# A nanobody against a Bacillota PIN domain, swap by swap

The target is a PIN domain from Bacillota, and the binder is a 115-residue nanobody. All structures and binding effects here are model predictions, so experiments might show something different.

Target sequence: MTAVIDTCVIIDALQSREPFSADAQKLFLAVSNRQFDGILTAKSITDIFYILRRSLHNDALTKECIHKLFVLFDIADTFAVDCQIALGAQTKDYEDAVMIETAKRIGADCIITRNLKDYTAVGIPVYSPADFLSRLTENE

Starting nanobody: QVQLVESGGALVQPGGSLRLSCAASGFSISYADSRWYRQAPGKEREWVAGMIGLLDVTSYEDSVKGRFTISRDDARNTVYLQMNSLKPEDTAVYYCNVLKGRDYWGQGTQVTVSS

The predicted pose of the binder on its target:
Amino acid sequence: MTAVIDTCVIIDALQSREPFSADAQKLFLAVSNRQFDGILTAKSITDIFYILRRSLHNDALTKECIHKLFVLFDIADTFAVDCQIALGAQTKDYEDAVMIETAKRIGADCIITRNLKDYTAVGIPVYSPADFLSRLTENE
Amino acid sequence: QVQLVESGGALVQPGGSLRLSCAASGFSISYADSRWYRQAPGKEREWVAGMIGLLDVTSYEDSVKGRFTISRDDARNTVYLQMNSLKPEDTAVYYCNVLKGRDYWGQGTQVTVSS
């Protein structure tokens, strides 16, 4: 099972953001244990660097974090065509629409995000971290 | 109440060792990012070492690599800095910093390396 994971879920895990951090950290551990194939987009990697750098105040430490994400997750390229198709999407947040188009293009099974209400009529299953984890344990 | 309390600072001779502790109360340091900073007299506070809890990543400022080790004991809710082969230029107030949703800082502990 392959899932594209929204940037905010990764940040919730890494920065221990309440109340989301527990489930987000469980997703990290599930990827580390090879229980599913977690995918981040290249666009997400740059967003994660920006956000982490502002809180860590250290480029070297931030780069070590990014390196580890490349070890733990598969990284999917963000194509210009994803951005172009997203211009016509009904999704309110353009950046979310780009991630959705990348997920569809690579044939991912689902998207994991905590912002479910912003994902309508997207043509790919969308789960919260909690819902995804429940489905994962049911299929053991 | 959330607190970080550093301890273990002392006067030591060059070549000596110290272990600094940073005890957290009011929150768990599990999976949290932990860092040590230091500030020498008349200088700006500088990063020394960092540990990214969830990723199990550590990193060190170049001048302390191979001499200092950051670690964590989740059962004691404490972060450590083991400092070996201490030099006079390591003299500073050492500060613990933990990121758990937001930054938390301790009040500092004085390390003095002098003959």

Residues are numbered sequentially along each chain, not by an antibody scheme.

The starting design sets CDR2 against a largely nonpolar, helical surface. Binder Ile52 lies on target Leu56, Leu61 and Cys65, while binder Leu54 and Leu55 share target Leu14 and Phe28. Beside them, binder Val57 meets target Glu64 and Lys68, and binder Ser59 meets target Leu61.

From CDR1, Tyr31 rests on target Gln25 and Arg35 reaches target Ser55 and Leu56. Framework Trp47 touches target Asn58, and CDR3 residues Leu99, Lys100 and Gly101 run along target Gln15 and Ser16.

Each step makes one swap in the parent sequence, meaning the best design so far.

## Step 1: p.Arg35Phe

When p.Arg35Phe is modeled, the complex is greatly stabilized. In CDR1, Arg35 hydrogen-bonds to the backbone of target Ser55 and lies against target Leu56. Phenylalanine keeps only the Leu56 contact, and a nonpolar ring probably suits that neighbor better than a charged group does. Elsewhere, binder Trp47 gains a hydrogen bond to the Leu56 backbone, while binder Leu55 loses its backbone bond to target Lys68. Phe35 enters the parent sequence.

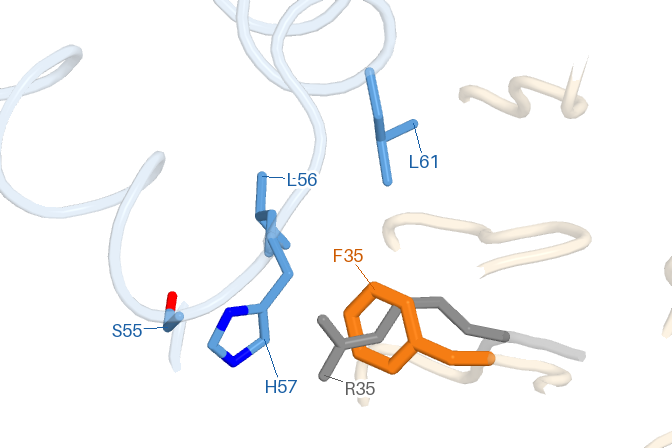
The p.Arg35Phe swap near target Ser55, Leu56, His57 and Leu61, with the old side chain gray, the new one orange and target residues blue. Here and below, any dashes link polar atoms that lie close in one sampled model; some don't hold up in repeat predictions, and the text doesn't count them.

## Step 2: p.Leu54Thr

According to the structural model, p.Leu54Thr sharply decreases binding. Leu54 in CDR2 nestles among target Ala13, Leu14, Gln25 and Phe28. Threonine stays near them all and hydrogen-bonds to Gln25 and the Ala13 backbone. Binder Tyr31 also gains a backbone bond to target Ser16, though the Trp47 bond disappears. The new polar contacts apparently cannot replace leucine's larger nonpolar surface. Leu54 stays.

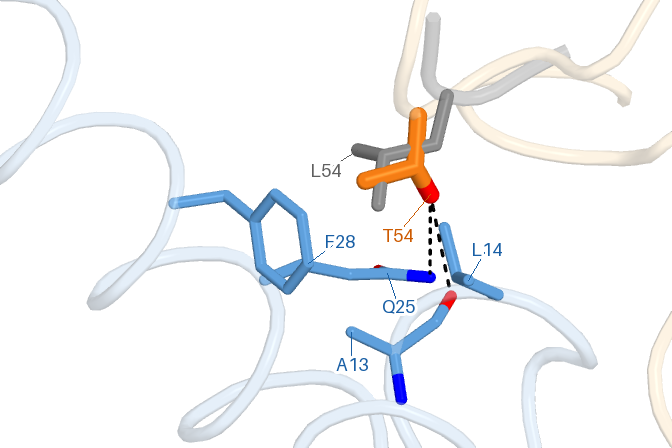
The p.Leu54Thr swap among target Ala13, Leu14, Gln25 and Phe28.

## Step 3: p.Phe35Lys

Relative to the parent sequence, p.Phe35Lys is predicted to bind far worse. Phe35 covers target Leu56, but with lysine the model finds no reliable placement for the nanobody, so the new contacts are unknown. Together with the arginine result, this suggests that positive charge is unwelcome here. Phe35 stays.

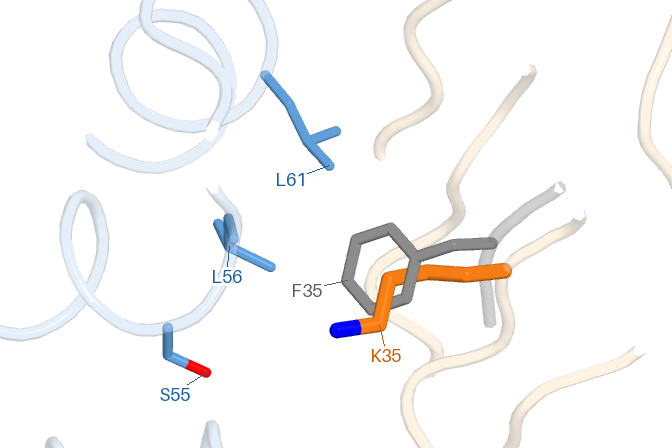
The p.Phe35Lys swap with target Ser55, Leu56 and Leu61.

## Step 4: p.Ala32Lys

For p.Ala32Lys, predicted affinity is much weaker. Ala32 in CDR1 has no persistent contact with the target, and the lysine variant cannot be positioned with confidence, so contacts offer no explanation. A long, charged side chain might disturb the loop or its approach. The swap is dropped.

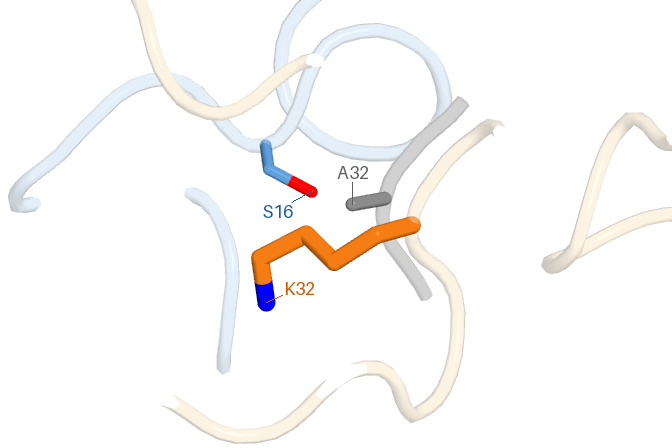
The p.Ala32Lys swap with target Ser16.

## Step 5: p.Ser59Tyr

Modeling p.Ser59Tyr destabilizes the complex. In the parent sequence, Ser59 of CDR2 sits against target Ala60 and Leu61. Tyrosine touches the same residues, but binder Trp47 loses its bond to the target Leu56 backbone. The ring finds no new partner and may crowd this part of the interface. Ser59 stays.

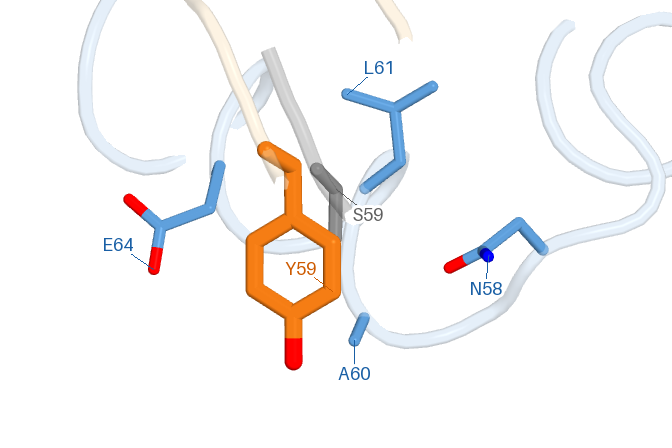
The p.Ser59Tyr swap near target Asn58, Ala60, Leu61 and Glu64.

## Step 6: p.Leu99Glu

The structural model indicates that p.Leu99Glu decreases binding. Leu99 in CDR3 now rests on target Ser55, which glutamate only grazes. Binder Lys100 also leaves target Ser16, binder Gly101 loses its backbone bond to target Gln15, and the Trp47 bond goes. In this parent sequence, the added negative charge seems to unsettle CDR3. The swap is not kept.

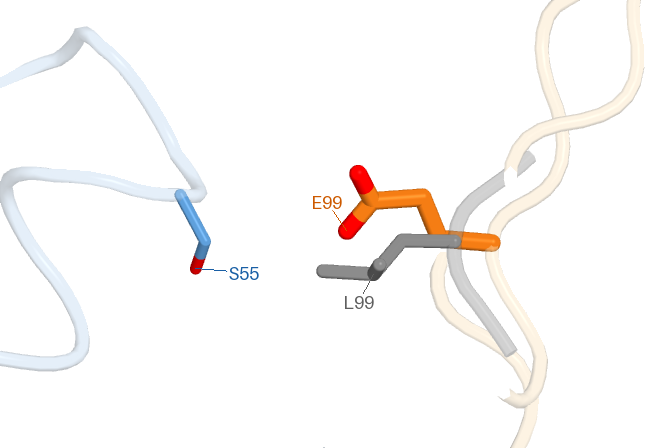
The p.Leu99Glu swap beside target Ser55.

## Step 7: p.Leu55Trp

Compared with the parent sequence, p.Leu55Trp is expected to bind worse. Leu55 in CDR2 contacts target Leu14, Phe28, Cys65 and Lys68, and tryptophan extends that reach to Leu69 and Leu72. New hydrogen bonds link binder Tyr31 to target Ser16 and binder Ser59 to target Asn58. However, binder Leu54 comes away from target Ala13 and Gln25, suggesting that the bulky ring displaces its neighbor. Leu55 stays.

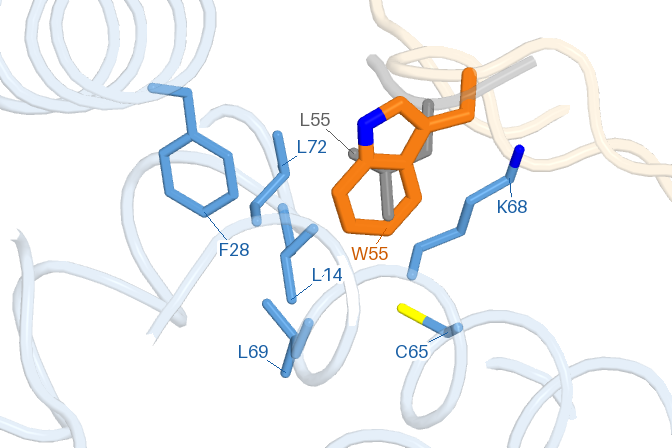
The p.Leu55Trp swap among target Leu14, Phe28, Cys65, Lys68, Leu69 and Leu72.

## Step 8: p.Val57Ala

A note on p.Val57Ala: it weakens predicted affinity. Both valine and alanine at this CDR2 position touch target Glu64 and Lys68. Those charged residues have nonpolar stems, which valine's extra methyl groups probably cover more fully. The parent sequence keeps Val57.

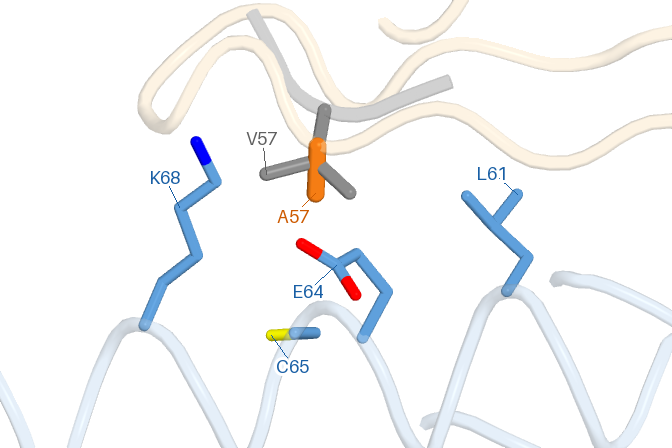
The p.Val57Ala swap near target Leu61, Glu64, Cys65 and Lys68.

## Step 9: p.Lys100Leu

With p.Lys100Leu, the modeled complex is destabilized. Lys100 in CDR3 lies against target Ser16, whereas leucine only brushes Gln15 and Ser16. This polar stretch seems to offer little to a branched, nonpolar side chain. Lys100 is retained.

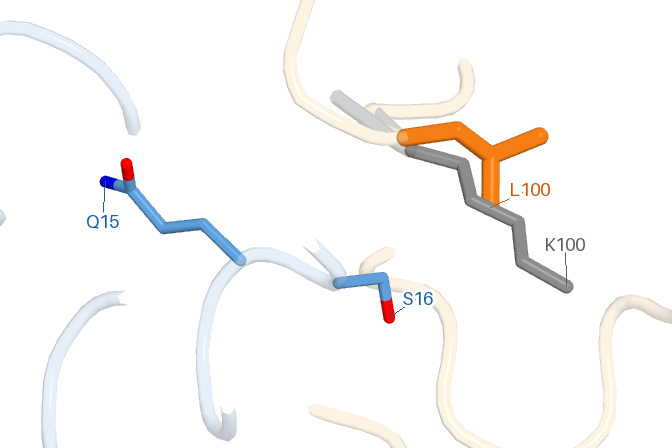
The p.Lys100Leu swap beside target Gln15 and Ser16.

## Step 10: p.Phe35Leu

According to the model, p.Phe35Leu leaves binding about the same. Leucine makes only light contact with target Leu56 and Leu61, where phenylalanine sits firmly on Leu56. Binder Ile52 loses target Cys65, and the Trp47 bond disappears, so that bond is probably not essential. Nonpolar character appears to matter more at position 35 than the ring itself. With no clear gain, Phe35 stays.

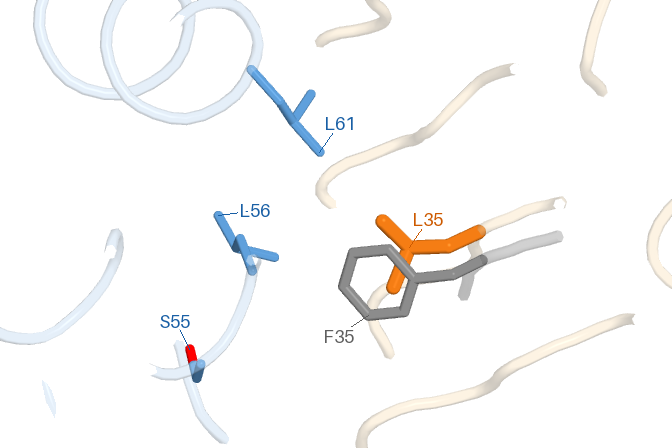
The p.Phe35Leu swap near target Ser55, Leu56 and Leu61.

## Step 11: p.Ile52Leu

Against the parent sequence, p.Ile52Leu is predicted to bind much worse. Both isomers contact target Leu56, Leu61 and Cys65 from CDR2. Binder Tyr31 gains a backbone bond to target Ser16 and the Trp47 bond is lost, but these changes hardly explain so large a penalty. Isoleucine branches closer to the backbone, which may fit this spot better. Ile52 stays.

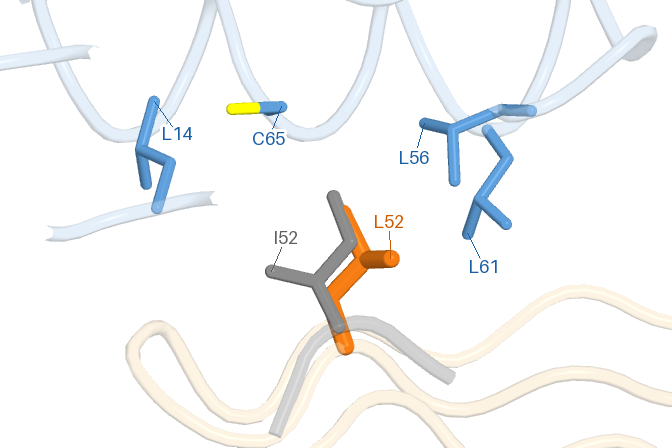
The p.Ile52Leu swap among target Leu14, Leu56, Leu61 and Cys65.

## Step 12: p.Tyr31Thr

For p.Tyr31Thr, computed affinity falls steeply. Tyr31 in CDR1 leans on target Gln25. Threonine keeps that contact and forms backbone hydrogen bonds to target Ser16 and Gln25. Binder Lys100 gains a salt bridge with target Glu18, while the Trp47 bond goes. The broad ring may be worth more than these polar gains, which must compete with water. Tyr31 stays.

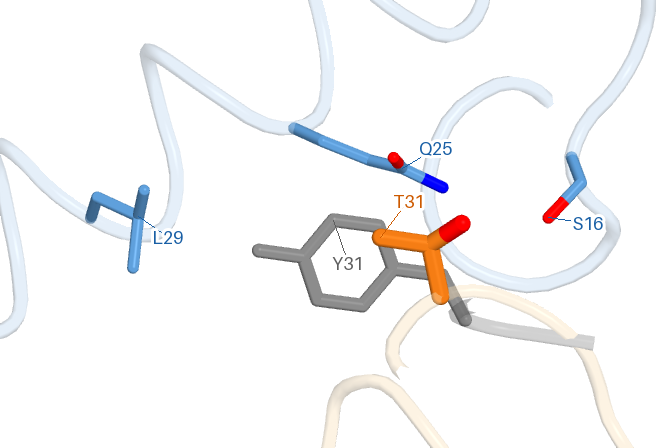
The p.Tyr31Thr swap near target Ser16, Gln25 and Leu29.

## Step 13: p.Ser59Val

When p.Ser59Val is modeled, the complex is strongly destabilized. Serine touches target Ala60 and Leu61, whereas valine leaves Ala60 and meets Leu61 and Glu64. The Trp47 bond is again lost. Since tyrosine also fares poorly, position 59 seems to prefer a small, polar residue, though the contacts do not show why valine costs more. Ser59 stays.

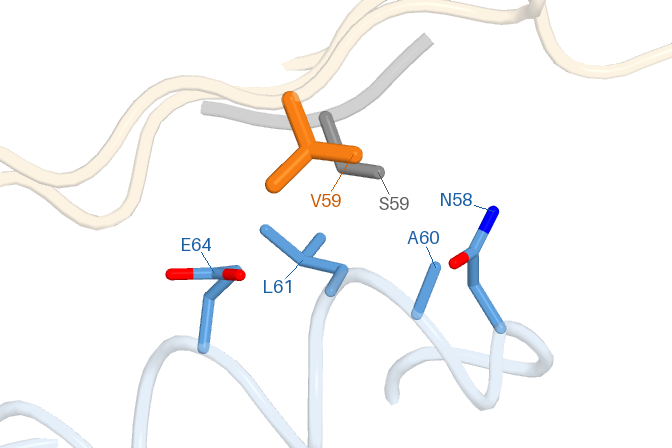
The p.Ser59Val swap near target Asn58, Ala60, Leu61 and Glu64.

## Step 14: p.Asp33Asn

In the structural model, p.Asp33Asn increases binding. Asp33 in CDR1 sits against target Leu56. Asparagine preserves that contact and adds a hydrogen bond to the backbone of target Leu14. Its amide can donate to a backbone carbonyl, which a charged aspartate cannot, and removing a charge beside Leu56 may also help. Asn33 joins Phe35 in the parent sequence.

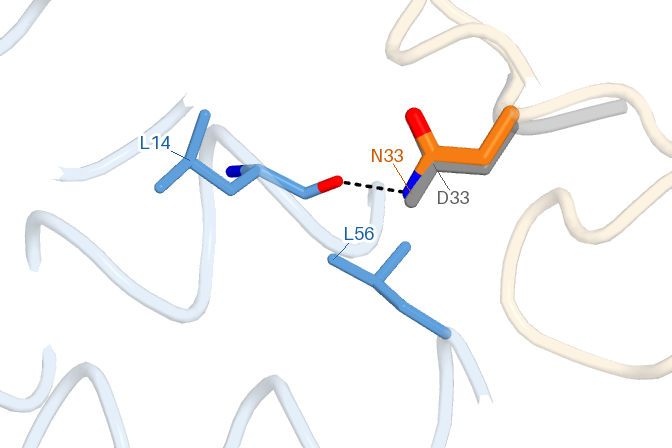
The p.Asp33Asn swap with target Leu14 and Leu56.

## Step 15: p.Gly50Ile

Relative to the parent sequence, p.Gly50Ile is expected to bind far worse. Gly50 in CDR2 only skims target Leu61. Isoleucine presses on it, as does binder Val57, and binder Tyr31 reaches target Leu29. Meanwhile, binder Asn33 and Phe35 lose contact with target Leu56, and the Trp47 bond breaks. The added bulk probably props the nanobody away from Leu56. Gly50 stays.

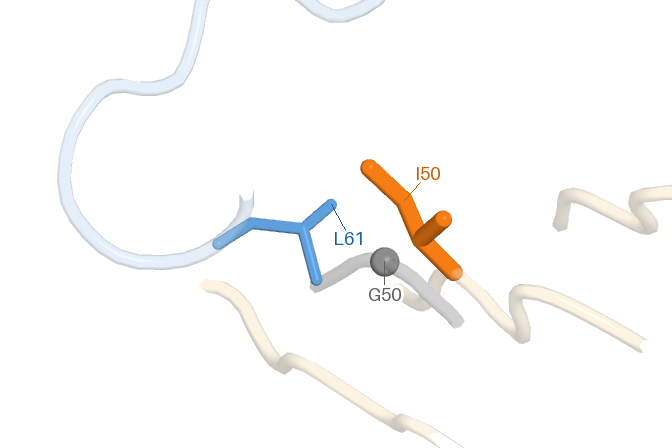
The p.Gly50Ile swap beside target Leu61.

## Step 16: p.Leu99Glu

Tried in the current parent sequence, p.Leu99Glu improves predicted affinity. Both leucine and glutamate now only graze target Ser55, so direct contacts do not explain the gain. This time, the neighboring CDR3 contacts survive.

The only sequence difference from step 6 is binder Asn33 in place of Asp33. Perhaps the two acidic residues repel each other, and neutralizing one makes room for the other. Glu99 is carried forward.

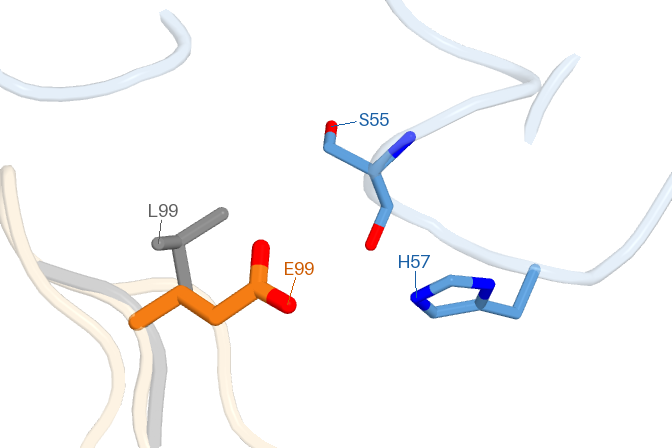
The p.Leu99Glu swap near target Ser55 and His57.

## Step 17: p.Asn33Met

Modeling p.Asn33Met greatly destabilizes the complex. Methionine trades asparagine's hydrogen bond to the target Leu14 backbone for contact with target Gln15 and Leu56. Binder Trp47 loses both its bond to Leu56 and its contact with target Leu61, and binder Ser59 leaves target Ala60. Taken with the aspartate result, this suggests a site suited to a compact, neutral hydrogen-bond donor. Asn33 stays.

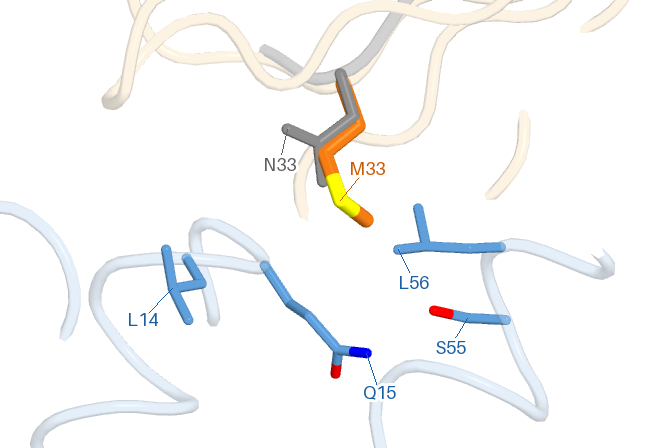
The p.Asn33Met swap near target Leu14, Gln15, Ser55 and Leu56.

## The resulting design

The best design, from step 16, carries p.Asp33Asn, p.Arg35Phe and p.Leu99Glu. It is predicted to bind far better than the starting nanobody, and its interface is modeled with confidence.

Final nanobody: QVQLVESGGALVQPGGSLRLSCAASGFSISYANSFWYRQAPGKEREWVAGMIGLLDVTSYEDSVKGRFTISRDDARNTVYLQMNSLKPEDTAVYYCNVEKGRDYWGQGTQVTVSS

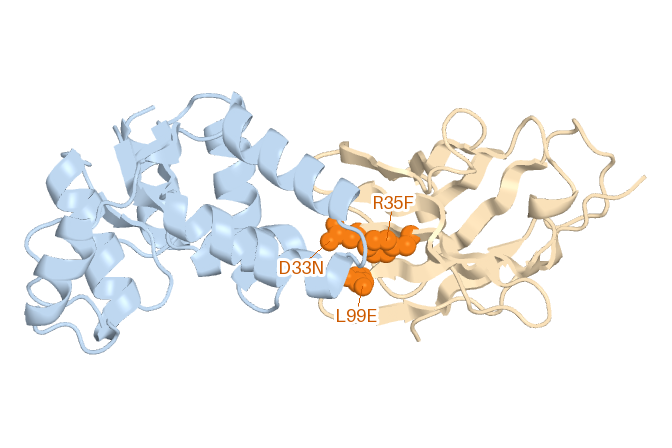
The whole final complex, with the target pale blue, the binder pale orange and side chains that differ from the start shown as orange spheres.

## What this target wants from a binder

The predictions favor closely fitted nonpolar side chains over target Leu14, Phe28, Leu56, Leu61 and Cys65. Binder Ile52, Leu54 and Leu55 supply that core, with Val57 alongside on target Glu64. Binder position 35 does best with phenylalanine or leucine beside target Leu56, and framework Trp47 lies over target Leu56, His57, Asn58 and Leu61.

Around the core, the model prefers binder Asn33 bonding to the target Leu14 backbone, binder Tyr31 on target Gln25, and binder Lys100 on target Ser16, with Gly101 bonding backbone to backbone with target Gln15. Glutamate at binder position 99 is favored with Asn33 but not with Asp33.

The predictions argue against positive charge at binder positions 32 and 35, added bulk at 33, 50, 55 and 59, and smaller residues at 31, 54 and 57. Even leucine for Ile52 is disfavored. On this surface, extra contacts or hydrogen bonds are not expected to help when they come at the expense of the nonpolar fit.